The target is elongation factor 1-beta from the TACK group of archaea.

Target sequence: MAENALLIEIIPDDPDVNLDEILKKIQDTLPADVTLKDYKVEPFVFGLNKLKIMLIIPEKEGLTTEIEETINSIPGISAEILSITRL

Starting nanobody, numbered sequentially along the chain: QVQLVEYGGGSVQAGGYLRLSCVASGSVSSINIEGWYRQAPGKERELVASITKDGKLRYADSVKGRFTISRDNAKNTVYLQMNSLKPEDTAVYYCAALAFGGRALEYWGQGTQVTVSS

The predicted pose of the binder on its target:
């Protein structure tokens, strides 16, 4: 089965947003065939941190868009797919 | 697209005061956080003060009690009132904003010099 790695950058709109809670919420809302492979927290502006996540997903029409929309529905954050890599 | 322009920099003696203004234009409704950074010669740029869309304030420890950030939404302007100025406050002060308009984008002004002499 072909799989893709999605690298997604998530930026909160407030320094008090708990990125651990955001990560848990993401894991709870993603489809069962999507795997969180890795994550990293990096400094950003105004005392914020970015959350970068790597997801392993099956090659499936519309799934990338569904994932992006699902994550962006979480209040207080903005998410952008940085790259898609075929594994 | 947000543009930021700083006003009010200059030279002052220690113990004096200055008020900086940052006027935002363009897609200003997308701005979530605004504030001030400063960079002294040979040092890294540091956050001085910020204000969120909902009015939450933050200050660097070195300026707390002396500097006040405020916002006038009608004028799309953020102010930095700087009292009890010290020579170590000498720096280029930059207005900055973080906007969410589909993705998070940072905007920076060109900077204004503040010089505090003994």
């Amino acid at each position: 089965m072909a799989e893709n790695a999605l690298l997604i950058e998530i930026i909160p709109d407030d320094p008090d947003v708990n990125l651990d809670e955001i990560l848990k919420k993401i894991q709870d809302t993603l489809p069962a065939d999507v795997t969180l492979k890795d994550y990293k927290v990096e400094p950003f502006v105004f005392g914020l941190n970015k959350l970068k996540i790597m997801l392993i997903i099956p090659e499936k029409e519309g799934l990338t868009t569904e994932i992006e929309e699902t994550i962006n529905s979480i209040p207080g954050i903005s998410a952008e797919i940085l790259s898609i890599t075929r594994l | 697209q947000v543009q930021l322009v700083e006003y009010g920099g200059g030279s002052v003696q220690a113990g004096g005061y200055l008020r900086l203004s940052c006027v935002a234009s363009g897609s200003v409704s997308s701005i979530n956080i605004e504030g001030w950074y400063r960079q002294a010669p040979g040092k890294e740029r540091e956050l001085v003060a910020s204000i969120t869309k909902d009015g939450k304030l933050r200050y660097a420890d070195s300026v707390k009690g002396r500097f006040t950030i405020s916002r006038d939404n009608a004028k799309n302007t953020v102010y930095l009132q700087m009292n009890s100025l010290k020579p170590e406050d000498t720096a280029v002060y930059y207005c900055a904003a973080l906007a969410f308009g589909g993705r998070a984008l940072e905007y920076w002004g060109q900077g204004t010099q503040v010089t505090v002499s003994s």

All the structures and binding outcomes here are computed predictions, and none has been measured.

How do G35R and R58K together affect the starting design, our first template? The mutant probably binds far worse, and the template stays. The binder's Gly35 in CDR1 and Arg58 in CDR2 both graze the target's Phe46, with Arg58 also near Pro15 and Gly47. The mutant has no reliable pose, so its contacts are unknown. Arginine may be too bulky for the glycine's place, but the pair does not separate the two mutations.

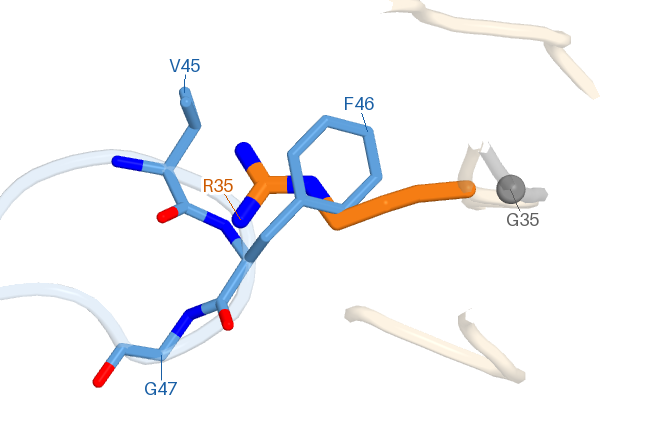
G35R laid onto the earlier design's pose near Val45, Phe46 and Gly47, with the old side chain gray, the new one orange and target residues blue. Each close-up shows one of several predicted models, with close polar atoms joined by dashes; the description keeps to bonds found in a majority of the models.

What is the net effect of L105S and E106V, both in CDR3? A predicted gain in binding, and this mutant becomes the template. Position 105 has no lasting target contact as either residue. Glu106 rests against the target's Phe44, while Val106 reaches both Phe44 and Val45, a greasy patch that plausibly suits valine better than a charged group. The binder's Phe100 also picks up the target's Ile77, while Leu98 lets go of Phe44.

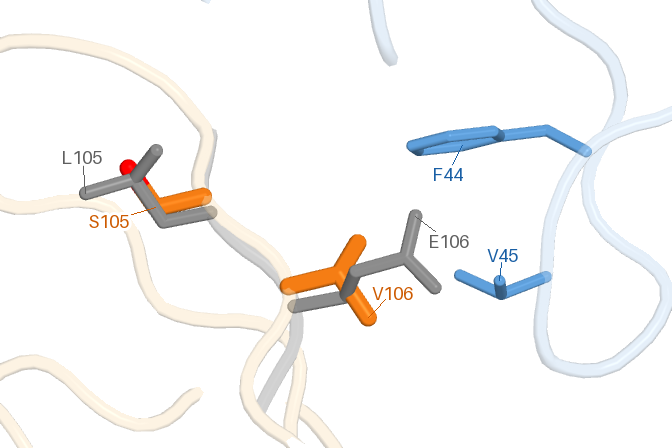
E106V and L105S, with the target's Phe44 and Val45.

Is the D54G and G102R mutant a better binder, a worse one, or equivalent? Better, by prediction, so both mutations join the template. Asp54 in CDR2 sits close to the target's Asp14, and glycine removes that meeting of negative charges. In CDR3, Gly102 brushes the target's Ser78, whereas Arg102 holds no consistent contact. Relief of repulsion is a likely explanation, although the added positive charge could also help near this acidic surface.

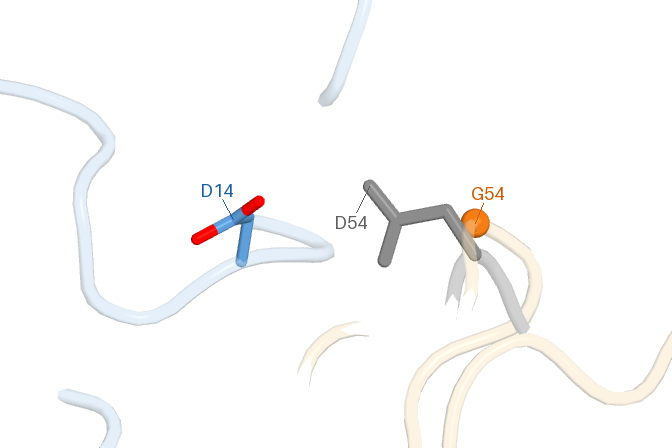
D54G, with the target's Asp14.

How does the N32L and I33L mutant compare with the template in affinity? It is predicted to fall far short and is not kept. In CDR1, Asn32 lies against the target's Asp13 and hydrogen-bonds to it, while Leu32 keeps only the contact. Ile33 touches the target's Phe46 and Leu48, but Leu33 only Phe46. The binder's Arg58 gains a hydrogen bond to the Phe46 backbone. These modest shifts do not readily explain so large a drop, and either leucine could be responsible.

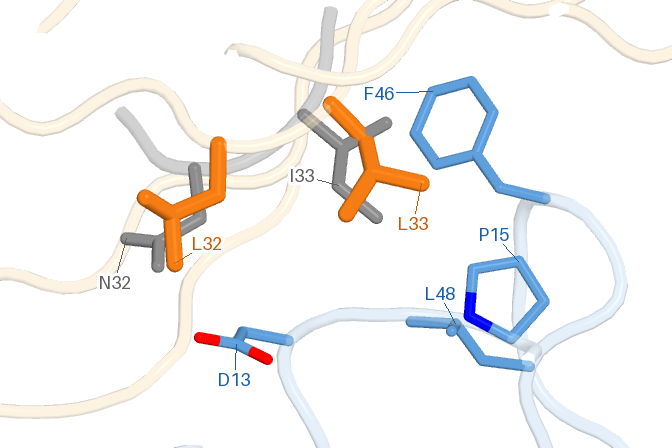
I33L and N32L, with the target's Asp13, Pro15, Phe46 and Leu48.

Should the R58Y and V106E mutant bind worse than the template? Yes, it is expected to, and it is dropped. Tyr58 gives up the arginine's faint contacts with the target's Pro15, Phe46 and Gly47. Glu106 retains the target's Phe44 but loses Val45, and the binder's Leu98 returns to Phe44. This undoes contacts that came with E106V and supports a preference for a nonpolar residue there, though the tyrosine may share the blame.

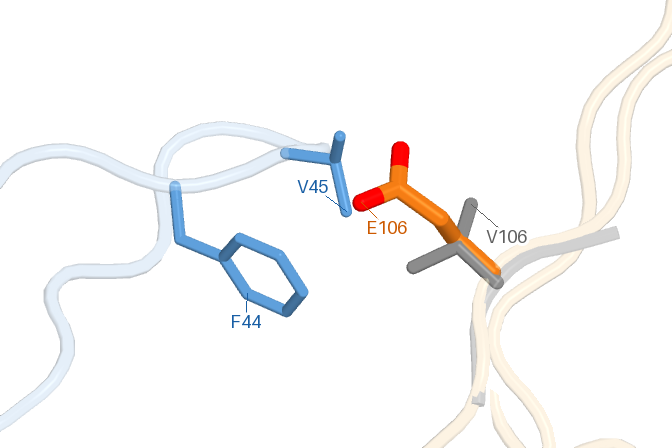
V106E, with the target's Phe44 and Val45.

Would R58K alone disrupt binding? No, predicted binding looks undisturbed, and the template keeps its arginine. Lys58 preserves the positive charge and still skims the target's Phe46 and Gly47, though no longer Pro15. Such a peripheral position seems to accept either basic residue, which points to G35R as the likely source of trouble in the first mutant.

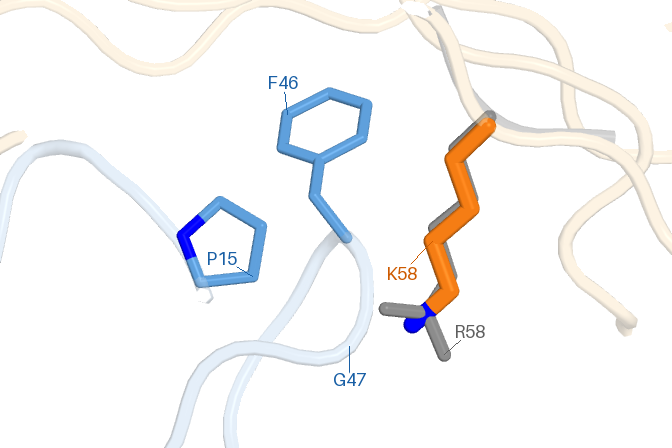
R58K, with the target's Pro15, Phe46 and Gly47.

How do I33M and A96V affect the binder? It probably underperforms the template, which is retained. Met33 keeps the isoleucine's contacts with the target's Phe46 and Leu48 and adds Pro15. In CDR3, Val96 meets Phe46 as alanine does. The binder's Tyr37, Arg58 and Leu98 also gain contacts, but Phe100 loses the target's Ile77. Larger side chains around Phe46 may shift the fit, so added contact need not mean improvement.

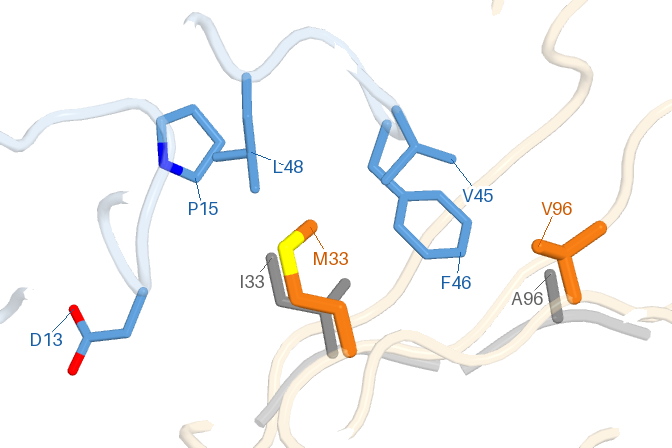
I33M and A96V, with the target's Asp13, Pro15, Val45, Phe46 and Leu48.

What does F100Q do to binding overall? It brings a predicted net loss, so phenylalanine stays. This CDR3 ring spreads across the target's Ile11, Pro12, Asp13, Ile77 and Ser78. Glutamine still touches Asp13 and makes hydrogen bonds to Ser78 and the backbones of Ile11 and Pro12, while the binder's Leu98 regains Phe44. The new polar bonds, which must compete with water, apparently cannot replace the ring's broad nonpolar contact.

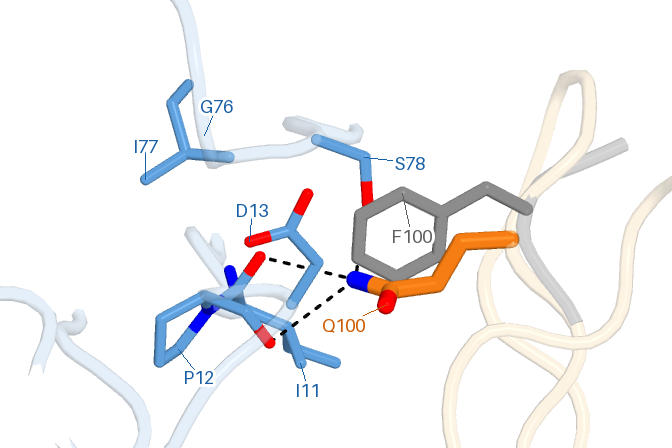
F100Q, with the target's Ile11, Pro12, Asp13, Ile77 and Ser78.

Is I33V better, worse, or equivalent? Equivalent in the prediction, leaving the template unchanged. The shorter valine holds on to the target's Phe46 but no longer reaches Leu48, and the backbone of the binder's Ala104 gains a hydrogen bond to the target's Ser78. The Leu48 contact therefore looks dispensable, at least when position 33 keeps a compact, beta-branched side chain.

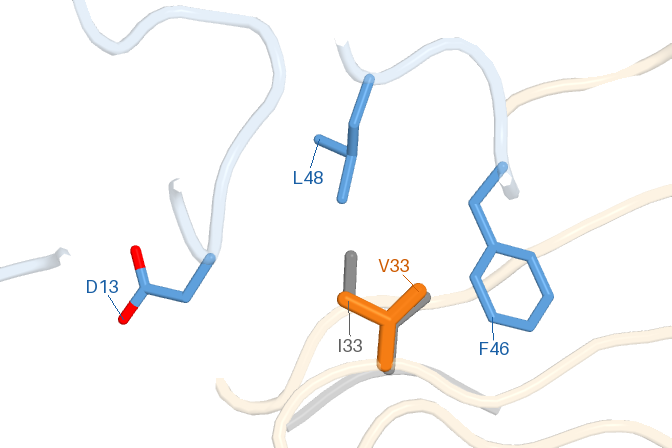
I33V, with the target's Asp13, Phe46 and Leu48.

Where does the S50F and F100L mutant stand in affinity? It is predicted to match the template closely and is not adopted. Ser50 in CDR2 touches the target's Phe46, and Phe50 extends this to Pro15. Leu100 keeps the target's Ile11, Asp13 and Ser78 but loses Pro12 and Ile77. The binder's Arg58 settles against Pro15 and forms a salt bridge with Asp16, and Leu98 meets Phe44. Both mutations may be harmless, or gains in CDR2 may offset the smaller residue at 100.

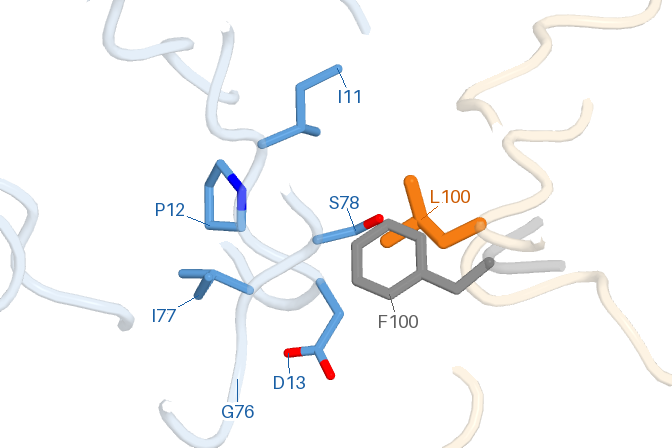
F100L, with the target's Ile11, Pro12, Asp13, Ile77 and Ser78.

Should K56R with F100Y bind worse than the template? Yes, far worse by prediction, and neither is kept. Lys56 in CDR2 lies along the target's Asp14 and forms salt bridges with Asp14 and Asp16. Arginine keeps the bridges but loses the close fit. Tyr100 hydrogen-bonds to the target's Pro12 backbone and keeps Ile11 and Asp13, yet leaves Ile77 and Ser78, while the binder's Asn32 loosens from Asp13. Both mutations look conservative, but either may be too large for its site.

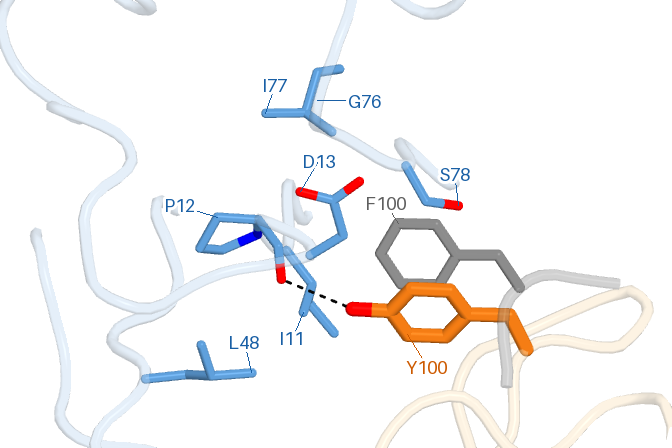
F100Y, with the target's Ile11, Pro12, Asp13, Ile77 and Ser78.

Would S50G with F100Y disrupt binding? Yes, severely in the model, so the template stands. Without the serine side chain, position 50 only grazes the target's Phe46. Tyr100 again bonds to the Pro12 backbone and touches Ile11 and Ser78, but loses Asp13 and Ile77. The binder's Arg58 and Leu98 gain contacts, while Asn32 loosens from Asp13 and Ala104 leaves Ile11. Tyrosine is common to this large loss and the previous one, which makes its hydroxyl a suspect, though it is never tested alone.

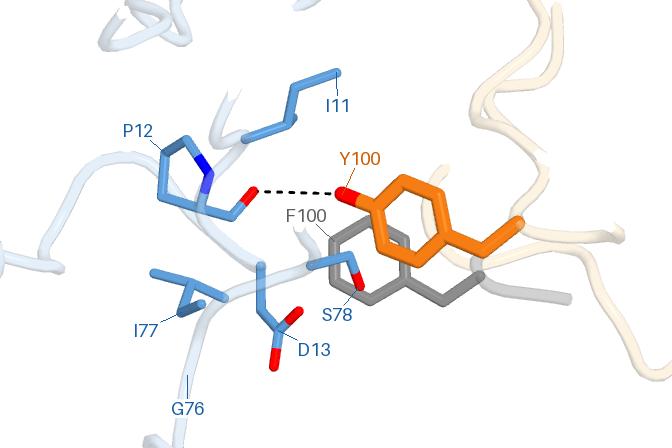
F100Y, with the target's Ile11, Pro12, Asp13, Ile77 and Ser78.

How do K56R and V106R affect the binder? It probably underperforms the template by a wide margin and is set aside. Arg56 again keeps the salt bridges to the target's Asp14 and Asp16 without lying snugly on Asp14. Arg106 still reaches the target's Phe44 and Val45, and the binder's Leu98 regains Phe44. So little change in contacts hardly accounts for the drop. A charge on that nonpolar patch may be costly, and K56R is again under suspicion.

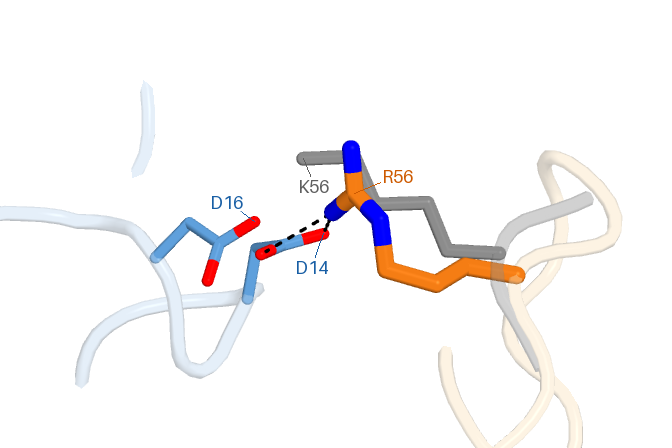
K56R, with the target's Asp14 and Asp16.

What is the net effect of G35T and F100L? A large predicted loss, with no change of template. Thr35 presses on the target's Phe46, which glycine only brushes, and Leu100 retains just Asp13 and Ser78. The binder's Ser50 loses Phe46, Ala104 loses Ile11, and Val106 moves from Phe44 to Phe46, while Arg58 and Gly101 gain hydrogen bonds. Since F100L is tolerated alongside S50F, crowding by threonine is the likelier cause.

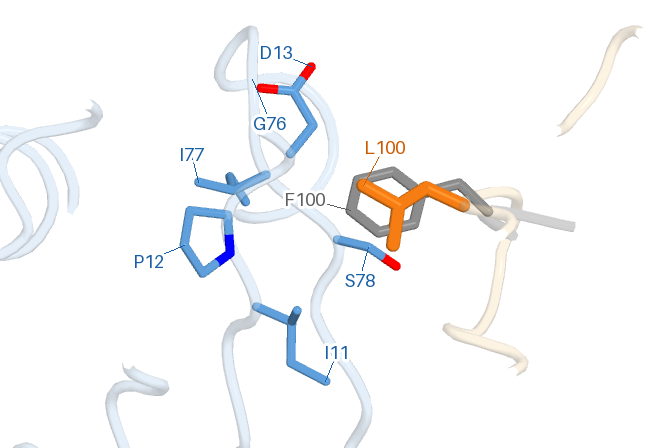
F100L, with the target's Ile11, Pro12, Asp13, Ile77 and Ser78.

Does E34I make a better, worse, or equivalent binder? An equivalent one is predicted, and Glu34 remains. This CDR1 position makes only glancing contact with the target's Phe46 as either residue, so its chemistry seems to matter little. The salt bridge between the binder's Arg103 and the target's Glu80 disappears without an evident penalty, suggesting that it is not essential.

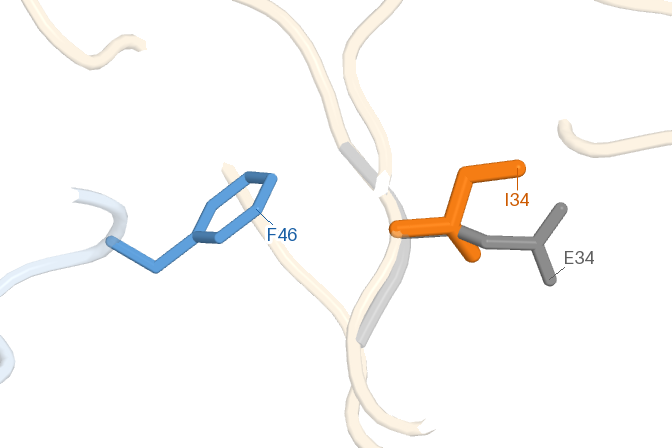
E34I, with the target's Phe46.

How does G35V compare with the template in affinity? It is expected to fall far short and is discarded. Val35 makes firm contact with the target's Phe46, but the binder's Ile33, Leu47 and Ser50 all lose theirs. New contacts from Ile33 to Asp13, Arg58 to Pro15 and Val106 to Phe46 do not compensate. This lone mutation suggests that glycine leaves room for the target's ring, and that filling the space displaces it, consistent with the arginine and threonine mutants.

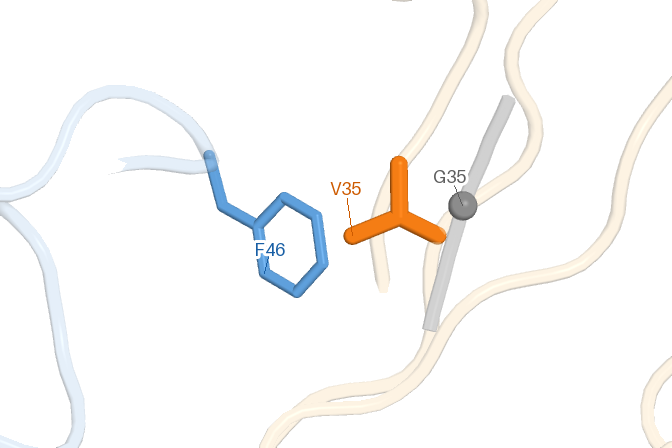
G35V, with the target's Phe46.

Should N32V bind worse than the template? No, it is predicted to bind better, and it becomes the new template. Valine gives up the asparagine's hydrogen bond to the target's Asp13 but stays against that residue, and the binder's Ile33 now touches Asp13 too. The bond is evidently expendable, and a compact, beta-branched residue may seat CDR1 more closely. The earlier loss with N32L and I33L thus more likely reflects leucine's shape at one position or both.

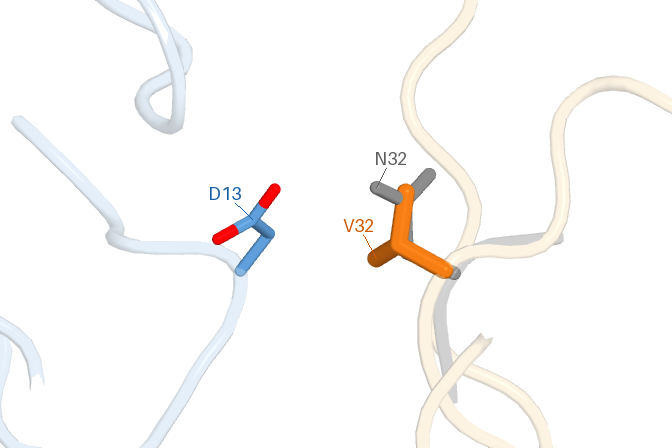
N32V, with the target's Asp13.

Would L98K with F100H disrupt binding? Yes, predicted binding drops sharply, and the template is retained. Leu98 in CDR3 touches the target's Phe46, while lysine stretches among Ile11, Phe44, Phe46 and Leu48, placing a charge in oily surroundings. His100 hydrogen-bonds to the target's Asp13 and Ser78 but abandons Ile11, Pro12 and Ile77. The binder's Gly101 gains a bond to Ser78, but Ile33 loses Asp13 and Lys56 loses Asp14. Both mutations plausibly hurt by bringing polar groups to nonpolar surfaces.

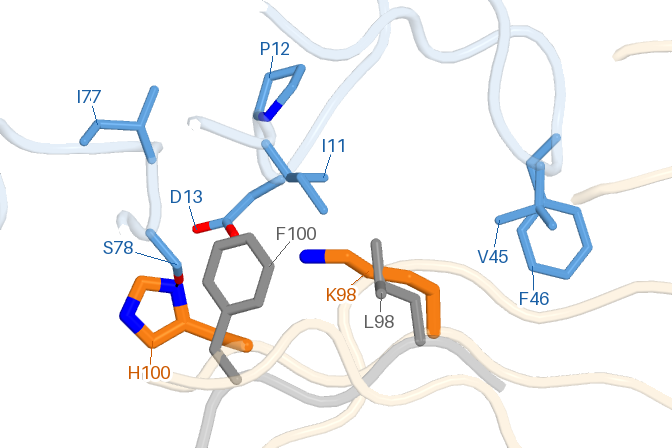
F100H and L98K, with the target's Ile11, Pro12, Asp13, Phe46, Ile77 and Ser78.

The best design overall carries N32V, D54G, G102R, L105S and E106V. It has a confidently modelled interface and is predicted to bind far better than the starting nanobody.

Final sequence: QVQLVEYGGGSVQAGGYLRLSCVASGSVSSIVIEGWYRQAPGKERELVASITKGGKLRYADSVKGRFTISRDNAKNTVYLQMNSLKPEDTAVYYCAALAFGRRASVYWGQGTQVTVSS

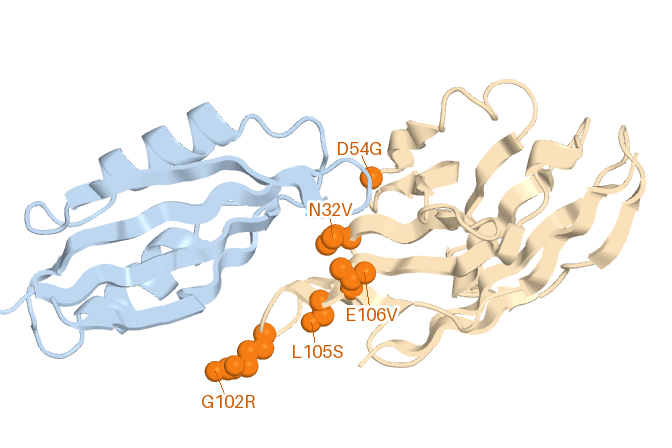
The whole final complex, with the target pale blue, the binder pale orange and side chains that differ from the start as orange spheres.

What does this target want from a binder? Above all, the predictions favor a roomy, largely nonpolar pocket for its Phe46. The binder's Ile33, Tyr37, Leu47, Ser50, Ala96 and Leu98 line that pocket, Tyr37 bonds to the Phe46 backbone, and Gly35 leaves the space open. In CDR3, they favor phenylalanine at 100 across the target's Ile11, Pro12, Asp13, Ile77 and Ser78, with Ala104 beside Ile11 and a small nonpolar residue at 106 against Phe44 and Val45. Along the target's acidic loop, they favor valine at 32 against Asp13, lysine at 56 pairing with Asp14 and Asp16, and no negative charge at 54.

The best-supported things to avoid are a larger residue at 35 and trading the ring at 100 for glutamine's hydrogen bonds. Tyrosine or histidine at 100, arginine at 56, charges at 98 or 106, leucines at 32 and 33, and extra bulk at 33 and 96 also look unfavorable, though these are seen only in paired mutations. Valine at 33, isoleucine at 34 and lysine at 58 appear to be tolerated.